The target is a DUF192 domain-containing protein from a Deltaproteobacteria bacterium.

Target sequence: MYRVTRLKDSRVFADPCEVADSILTRFQGLMGKSGLDSGTGLLIEPCNSIHTFFMRFAIDVAYLARDAGNYRVLAIRRGMVPWRVDFPVFGARAVLELPKDGAAALNEGDLLCLS

Starting binder sequence: DDELEEAIKPFEKVFRRLKRYQEAIARSDQPELAREFKRLLSELARLIKKLKSGDVSEEERMRYIERIIELIEENMQVIAEFQRKAAEDQ

Co-folded model of the target and the binder:
């Protein structure tokens, strides 16, 4: 289990944050659930696209590039509803999934640390 | 039952979106990617059609759905590789 913080102000975006190495593993673990717990997150790496098939709740999504030992936010999807798919985001190496509104203060270009 | 009807329409929509990449990938200098994409897309179409037919048990339906999602993910990775190689050629 990890913690996701923004480097510039040490703001915590996810604690705990799980790490998964495939979207299928994440899908199987979320099936039937009513939401992500407040303050938690899931990082999927390697990953450059996600889908919300069979989800019963909306999520916030951040697409991340590697930037040295950290992650830079490339794109954000706020309130991504179930039954959607994003096609690959060029440059993304990881995806951070947060509860709905968990990325409200997050901006493109932000630098995140996984610790 | 209503969840399955809701699943089929999004799967068909994604399939149509994936098909729009087929011509571009097929015309690229990457015949292995083109063959892989075509094969994955054909299998995806077959599974969606089978799921729509209703000739599968409830347990089999979940296996089909999991495989469909897997195929969608695999097709997405071929698109990502196609885009990456296209960017390198510029």
């Amino acid at each position: 289990m990890y913690r996701v913080t923004r480097l510039k102000d040490s703001r915590v975006f996810a604690d705990p944050c799980e790490v998964a190495d495939s979207i299928l593993t994440r899908f199987q673990g979320l099936m039937g659930k009513s939401g992500l717990d407040s303050g938690t997150g899931l990082l999927i790496e390697p990953c450059n696209s996600i889908h919300t098939f069979f989800m019963r709740f909306a999520i916030d999504v951040a697409y991340l590039a590697r930037d040295a030992g950290n992650y830079r936010v490339l794109a954000i999807r706020r309130g991504m509803v179930p039954w959607r798919v994003d096609f690959p985001v060029f440059g993304a190496r990881a995806v951070l999934e947060l509860p709905k509104d968990g990325a409200a203060a997050l901006n493109e270009g932000d630098l995140l640390c996984l610790s | 039952d209503d969840e399955l009807e809701e699943a089929i329409k999004p799967f068909e929509k994604v399939f149509r979106r994936l098909k729009r990449y087929q011509e571009a990938i097929a015309r690229s200098d990457q015949p292995e990617l083109a063959r892989e994409f075509k094969r994955l897309l054909s299998e995806l179409a077959r599974l969606i059609k089978k799921l729509k037919s209703g000739d599968v048990s409830e347990e089999e339906r979940m296996r089909y759905i999991e495989r469909i999602i897997e195929l969608i993910e695999e097709n997405m990775q071929v698109i990502a590789e196609f885009q990456r190689k296209a960017a390198e050629d510029q």

All structures and binding changes here are computed predictions, not experimental observations.

The first step is Glu6→Arg in the binder's helix 1, where the glutamate only grazes target Trp83. What this edit does to predicted binding, relative to the starting design, is improve it. The arginine hardly reaches Trp83 either, so the contacts don't explain the gain. This variant becomes the working design.

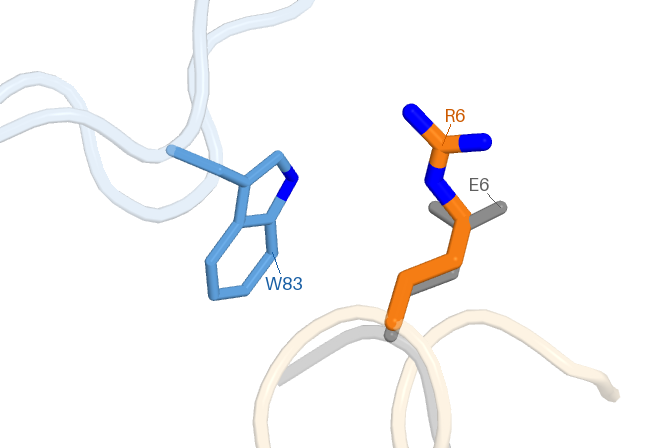
Glu6→Arg beside target Trp83, with the old side chain in gray, the new one in orange and the target in blue. Only one of the repeated predictions is pictured each time, with dashes for its possible hydrogen bonds; the text follows the consensus of the predictions, so the two can differ.

Next comes Ala80→Val in helix 3, where the alanine rests against target Pro88. On this prediction, valine would make binding weaker than in the working design. The variant can't be placed reliably on the target, so there are no new contacts to read, though a branched side chain may be too bulky here. Ala80 stays.

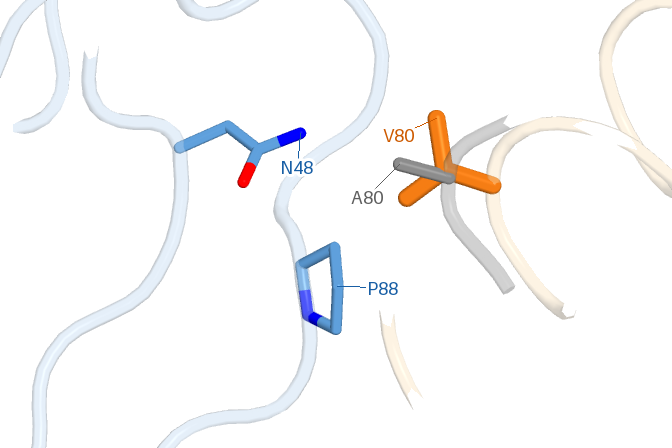
Ala80→Val with target Asn48 and Pro88.

Ile65→Leu changes a helix 3 residue that leans on target Phe54. I'd flag this one as probably indistinguishable from the working design in predicted affinity. Leucine meets the same ring, which suggests that either branching pattern supplies enough hydrophobic surface. The working design keeps Ile65.

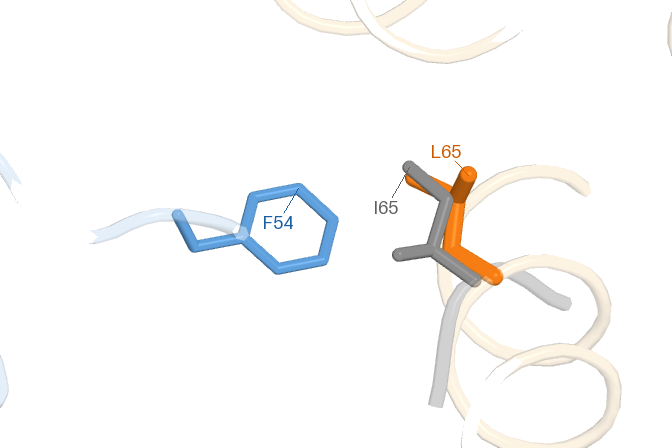
Ile65→Leu with target Phe54.

In helix 1, Val14→Thr replaces a side chain that touches target Val85. Compared with the working design, the binder carrying threonine shows a gain in computed affinity. Thr14 still touches Val85. Threonine has nearly valine's shape, with a hydroxyl in place of a methyl, and might better suit a partly exposed spot, but the contacts alone don't settle it. The edit is carried forward.

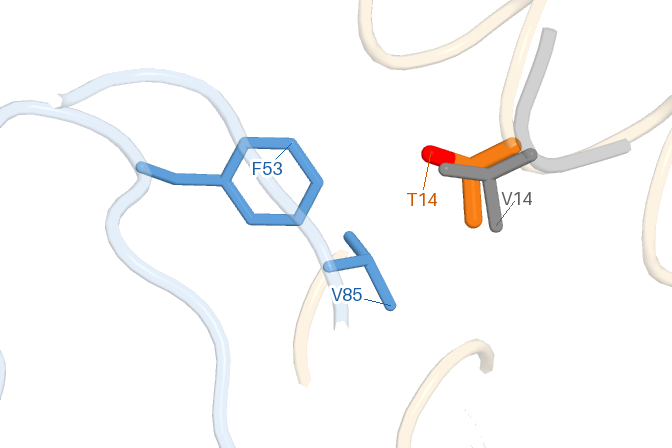
Val14→Thr with target Phe53 and Val85.

The next step, Ile72→Met, alters a helix 3 residue lying against target Phe53. Relative to the working design, it makes for a poorer predicted binder. Methionine still reaches Phe53, and binder Met62 picks up target Phe54, but binder Ala7, Pro10 and Ile69 lose target Phe54, Phe53 and Phe27, respectively. The longer, more flexible side chain probably shifts how both helices sit on these aromatic rings. Ile72 is retained.

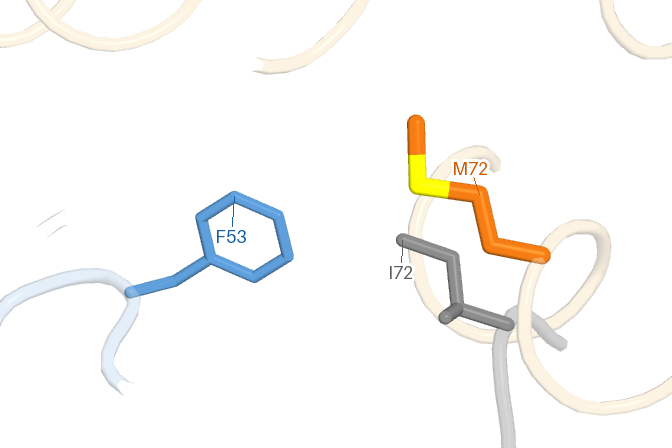
Ile72→Met with target Phe53.

Pro10→Ala removes a helix 1 proline that contacts target Phe53 and Trp83. Its effect on modelled binding, relative to the working design, is an improvement. Alanine keeps only the Phe53 contact, while elsewhere binder Glu3 gains target Trp83, and binder Met62 and Glu66 gain target Phe27 and Leu24. Proline lacks the backbone NH that hydrogen-bonds along a helix, so alanine plausibly gives a more regular helix that seats better. Ala10 joins the working design.

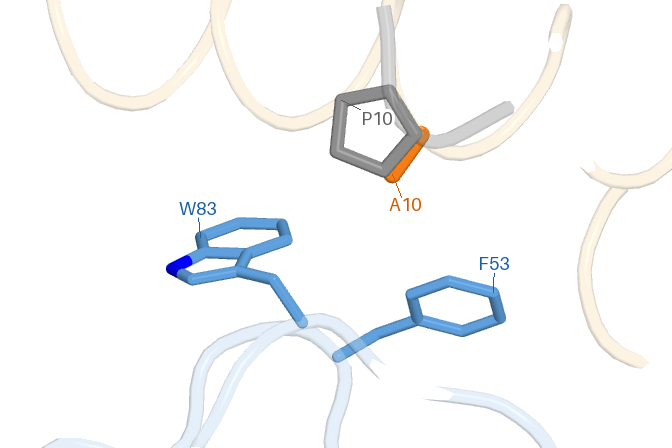
Pro10→Ala with target Phe53 and Trp83.

Arg84→Glu reverses a charge on the binder's helix 3, where the arginine just brushes target Phe90. By this prediction, binding would be about the same as for the working design. The glutamate does settle against Phe90 and forms a salt bridge with target Arg93. Exposed salt bridges often do little more than repay the cost of pulling water off the charges, which may be the case here. The binder keeps Arg84.

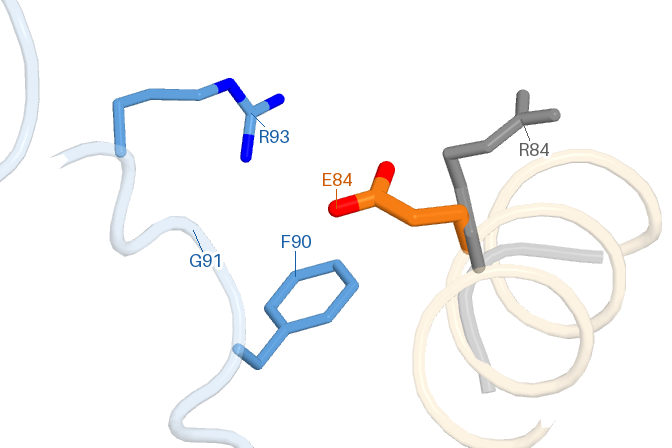
Arg84→Glu with target Phe90, Gly91 and Arg93.

Gln77→His replaces a helix 3 glutamine that hydrogen-bonds to target Asn48. The prediction flags this edit as probably far looser than the working design. Histidine finds no lasting contact with the target, although binder Ala10 gains target Trp83. A likely contributor is that the shorter, stiffer side chain can't put a polar atom where glutamine does. The edit is dropped.

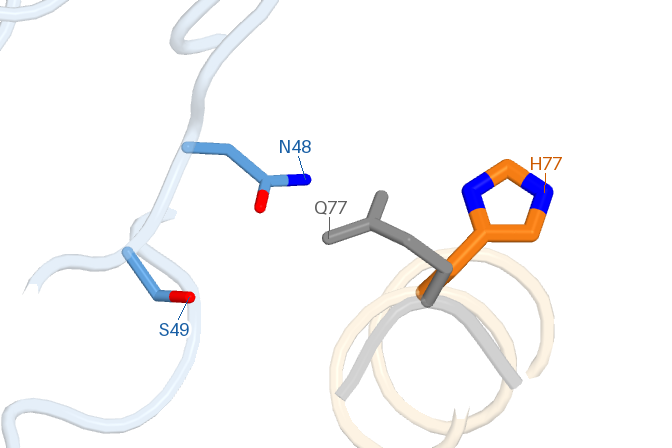
Gln77→His with target Asn48 and Ser49.

Back in helix 1, Ala7→Met lengthens a side chain that sits against target Phe54 and Trp83. In comparison to the working design, this variant shows a large loss of predicted affinity. Methionine touches both rings, but binder Glu3 comes away from them and binder Met62 leaves target Phe27. A new hydrogen bond from binder Glu73 to target His51 and a contact between binder Met76 and target Val85 don't compensate. My inference is that the extra bulk props this end of the helix off the surface. Ala7 stays.

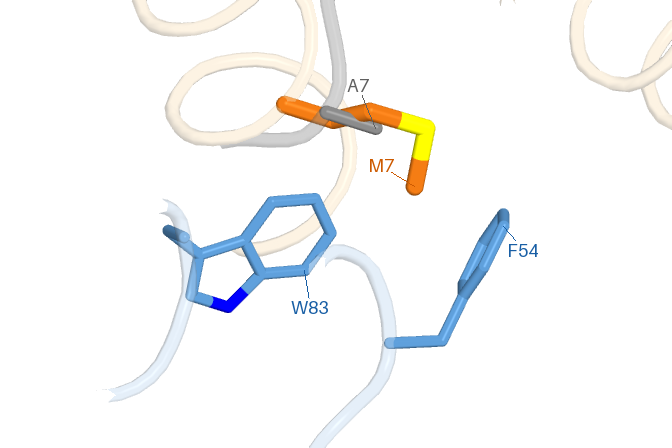
Ala7→Met with target Phe54 and Trp83.

Ala87→Ser adds a hydroxyl near the end of helix 3, where alanine touches target Phe90. Relative to the working design, it gives a roughly equivalent binder in the prediction. Serine keeps the Phe90 contact, while binder Glu70 loses target Leu24. This position seems to accept either small side chain, and the working design is unchanged.

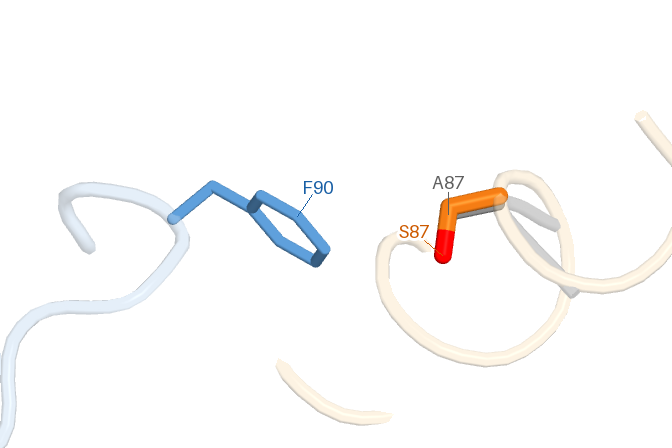
Ala87→Ser with target Phe90.

Ala80→Arg returns to the binder alanine that rests on target Pro88. What it does to computed binding, against the working design, is reduce it sharply. Arginine hydrogen-bonds to target Asn48 but gives up Pro88. Binder Glu3 also loses target Trp83, and binder Glu66 loses both its contact with target Leu24 and its hydrogen bond to target Gln28. Together with the valine result, this suggests there is little room at position 80, and that bulk here disturbs distant parts of the interface. The edit is not kept.

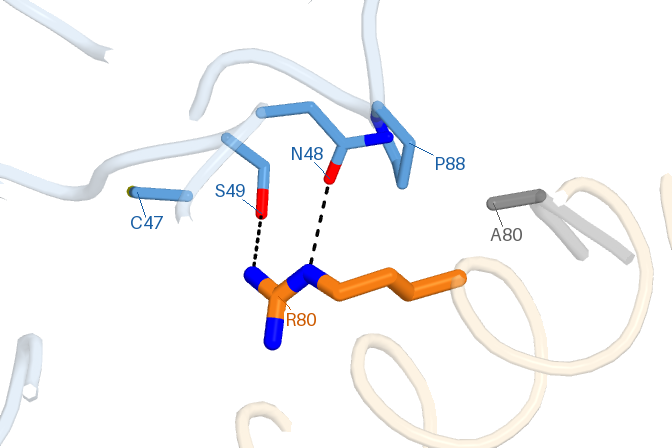
Ala80→Arg with target Cys47, Asn48, Ser49 and Pro88.

Ala7→Ile puts a branched side chain where the binder's alanine meets target Phe54 and Trp83. On this prediction, isoleucine would make binding much weaker than in the working design. It holds Trp83 but loses Phe54, and binder Glu3 loses both rings along with its salt bridge to target Arg56. Binder Phe11 and Met62 gain target Trp83 and Phe54, respectively, while binder Lys13 ends up near the like charge of the target's Arg84. As with methionine, the simplest reading is that the side chain is too large. Ala7 remains.

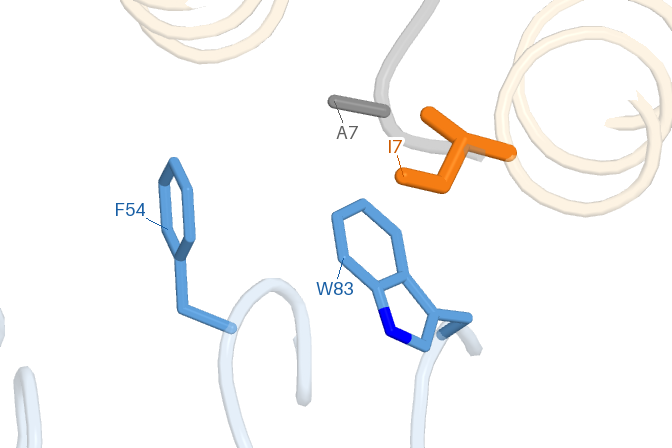
Ala7→Ile with target Phe54 and Trp83.

Met76→Trp edits a helix 3 residue that lies across target Phe87 and Pro88. I'd flag it as probably binding far more loosely than the working design, going by the prediction. No trustworthy bound arrangement emerges, so I can only guess that the large, rigid indole doesn't fit where a flexible methionine does. Met76 is retained.

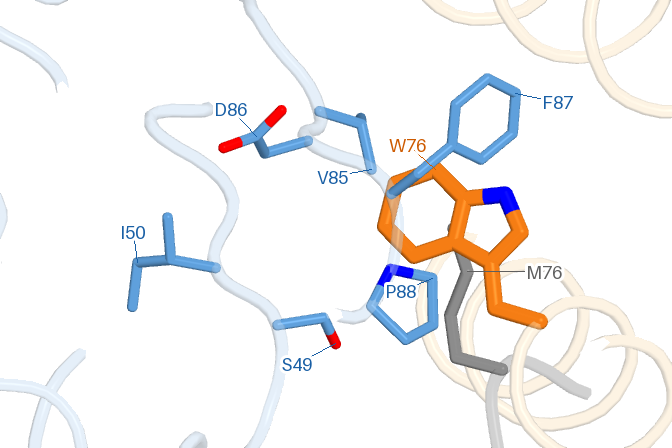
Met76→Trp with nearby target residues, including Ser49, Val85, Phe87 and Pro88.

Ala80→Gly takes away the binder methyl group that touches target Pro88. Compared with the working design, the binder carrying glycine shows a gain in predicted affinity. Gly80 only skims target Asn48 and Pro88, but binder Ala10, Phe11 and Ile65 gain target Trp83, Phe54 and Phe27, respectively. Binder Ile72 loses target Phe53, and binder Gln77 loses its hydrogen bond to Asn48, so that bond alone may not explain the Gln77→His result. Glycine usually costs helix stability, but here it may let the binder settle more comfortably, which fits the losses with valine and arginine. Gly80 goes into the working design.

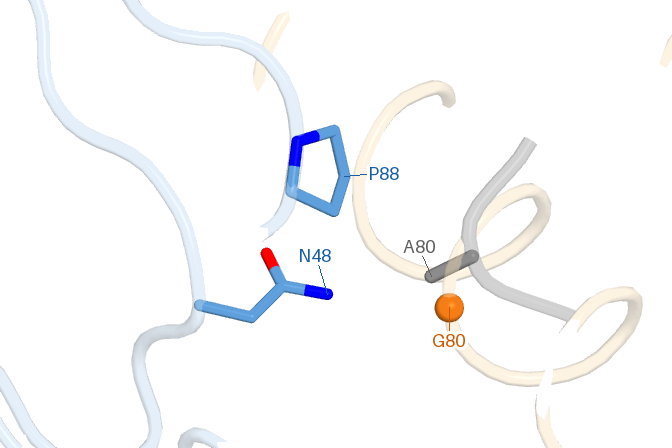
Ala80→Gly with target Asn48 and Pro88.

Glu73→Val replaces a helix 3 glutamate that lies against target Ser22 and Ile23 and hydrogen-bonds to the Ile23 backbone. Relative to the working design, the edit is predicted to make a much poorer binder. Valine makes only glancing contact with target His51. Binder Thr14 gains target Val85 and binder Ile69 and Ile72 gain target Phe53, but binder Phe11 leaves target Phe54, and binder Met62 and Ile65 leave target Phe27. Glutamate probably anchors this side of the interface, and valine has neither the reach nor a side-chain acceptor to replace it. Glu73 stays.

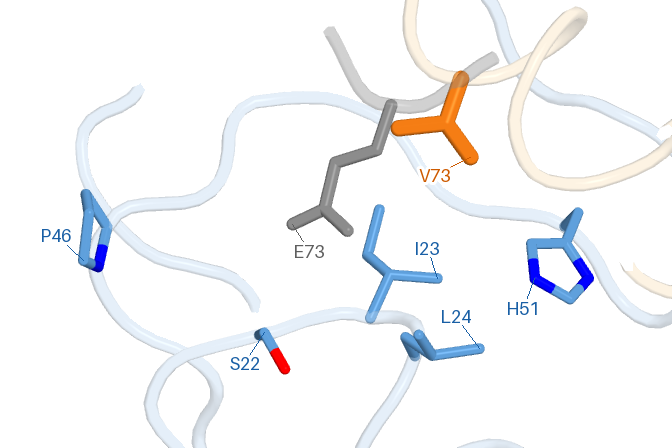
Glu73→Val with target Ser22, Ile23, Leu24, Pro46 and His51.

Met76→Leu changes a binder methionine that now touches target Ser49, Phe87 and Pro88, with a backbone hydrogen bond to target Asn48. What leucine does to expected binding, relative to the working design, is reduce it. It keeps Phe87 and reaches target Val85, but loses Asn48, Ser49 and Pro88. Binder Ile69 gains target Phe53 and Phe54, and binder Ile72 gains Phe53, while binder Phe11 loses Phe54 and binder Met62 and Ile65 lose target Phe27. Since tryptophan also fares poorly, methionine's slim, unbranched reach seems to matter more than hydrophobicity alone. The edit is set aside.

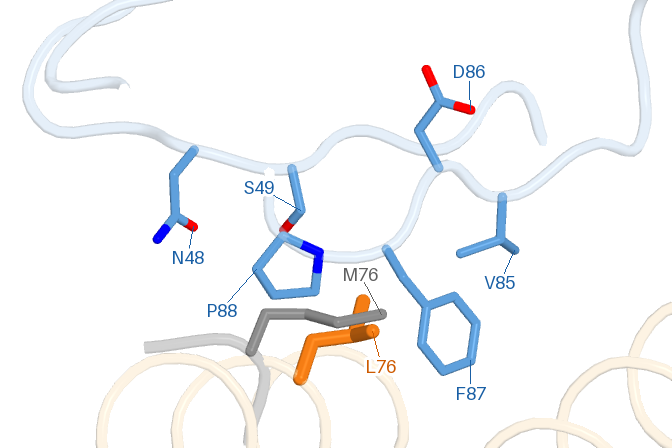
Met76→Leu with nearby target residues, including Asn48, Ser49, Val85, Phe87 and Pro88.

The best design overall carries Glu6→Arg, Pro10→Ala, Val14→Thr and Ala80→Gly. It is predicted to bind far better than the starting design, with a confidently modelled interface.

Final binder sequence: DDELERAIKAFEKTFRRLKRYQEAIARSDQPELAREFKRLLSELARLIKKLKSGDVSEEERMRYIERIIELIEENMQVIGEFQRKAAEDQ

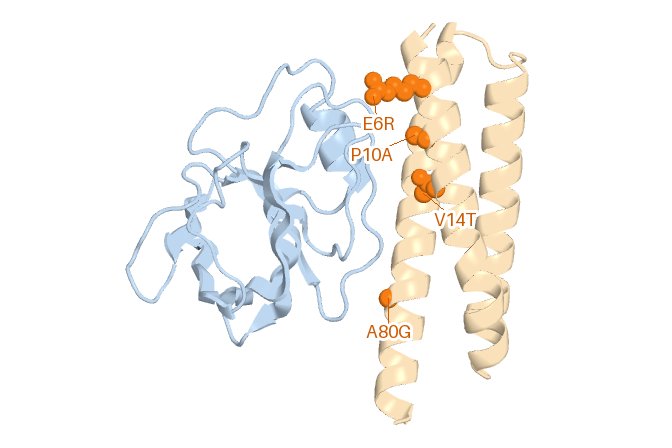
The final complex, with the target in pale blue, the binder in pale orange and the side chains that differ from the start as orange spheres.

For this target, the predictions favor two helices lying close against a largely aromatic surface. On helix 1, binder Glu3, Arg6, Ala7, Ala10 and Phe11 cover the patch formed by target Phe53, Phe54 and Trp83, with Glu3 also pairing with target Arg56. Binder Arg17, Leu18 and Tyr21 gather around target Phe87. On helix 3, hydrophobic Met62, Ile65 and Ile69 cover target Phe27, binder Met76 and Ile79 cover target Phe87 and Pro88, and binder Glu66 and Glu73 hydrogen-bond to target Gln28 and the Ile23 backbone.

In the binder, the predictions prefer small residues where the fit looks close: alanine at 7, alanine over proline at 10, and glycine at 80. They also favor arginine at 6, threonine at 14, isoleucine at 72, a flexible methionine at 76, and the long polar side chains of Glu73 and Gln77. The edits tried at 65, 84 and 87 make little predicted difference. They argue against adding bulk at 7 or 80, reshaping 76, or shortening the polar side chains at 73 and 77, and they suggest judging any new hydrogen bond or salt bridge by what happens across the whole interface.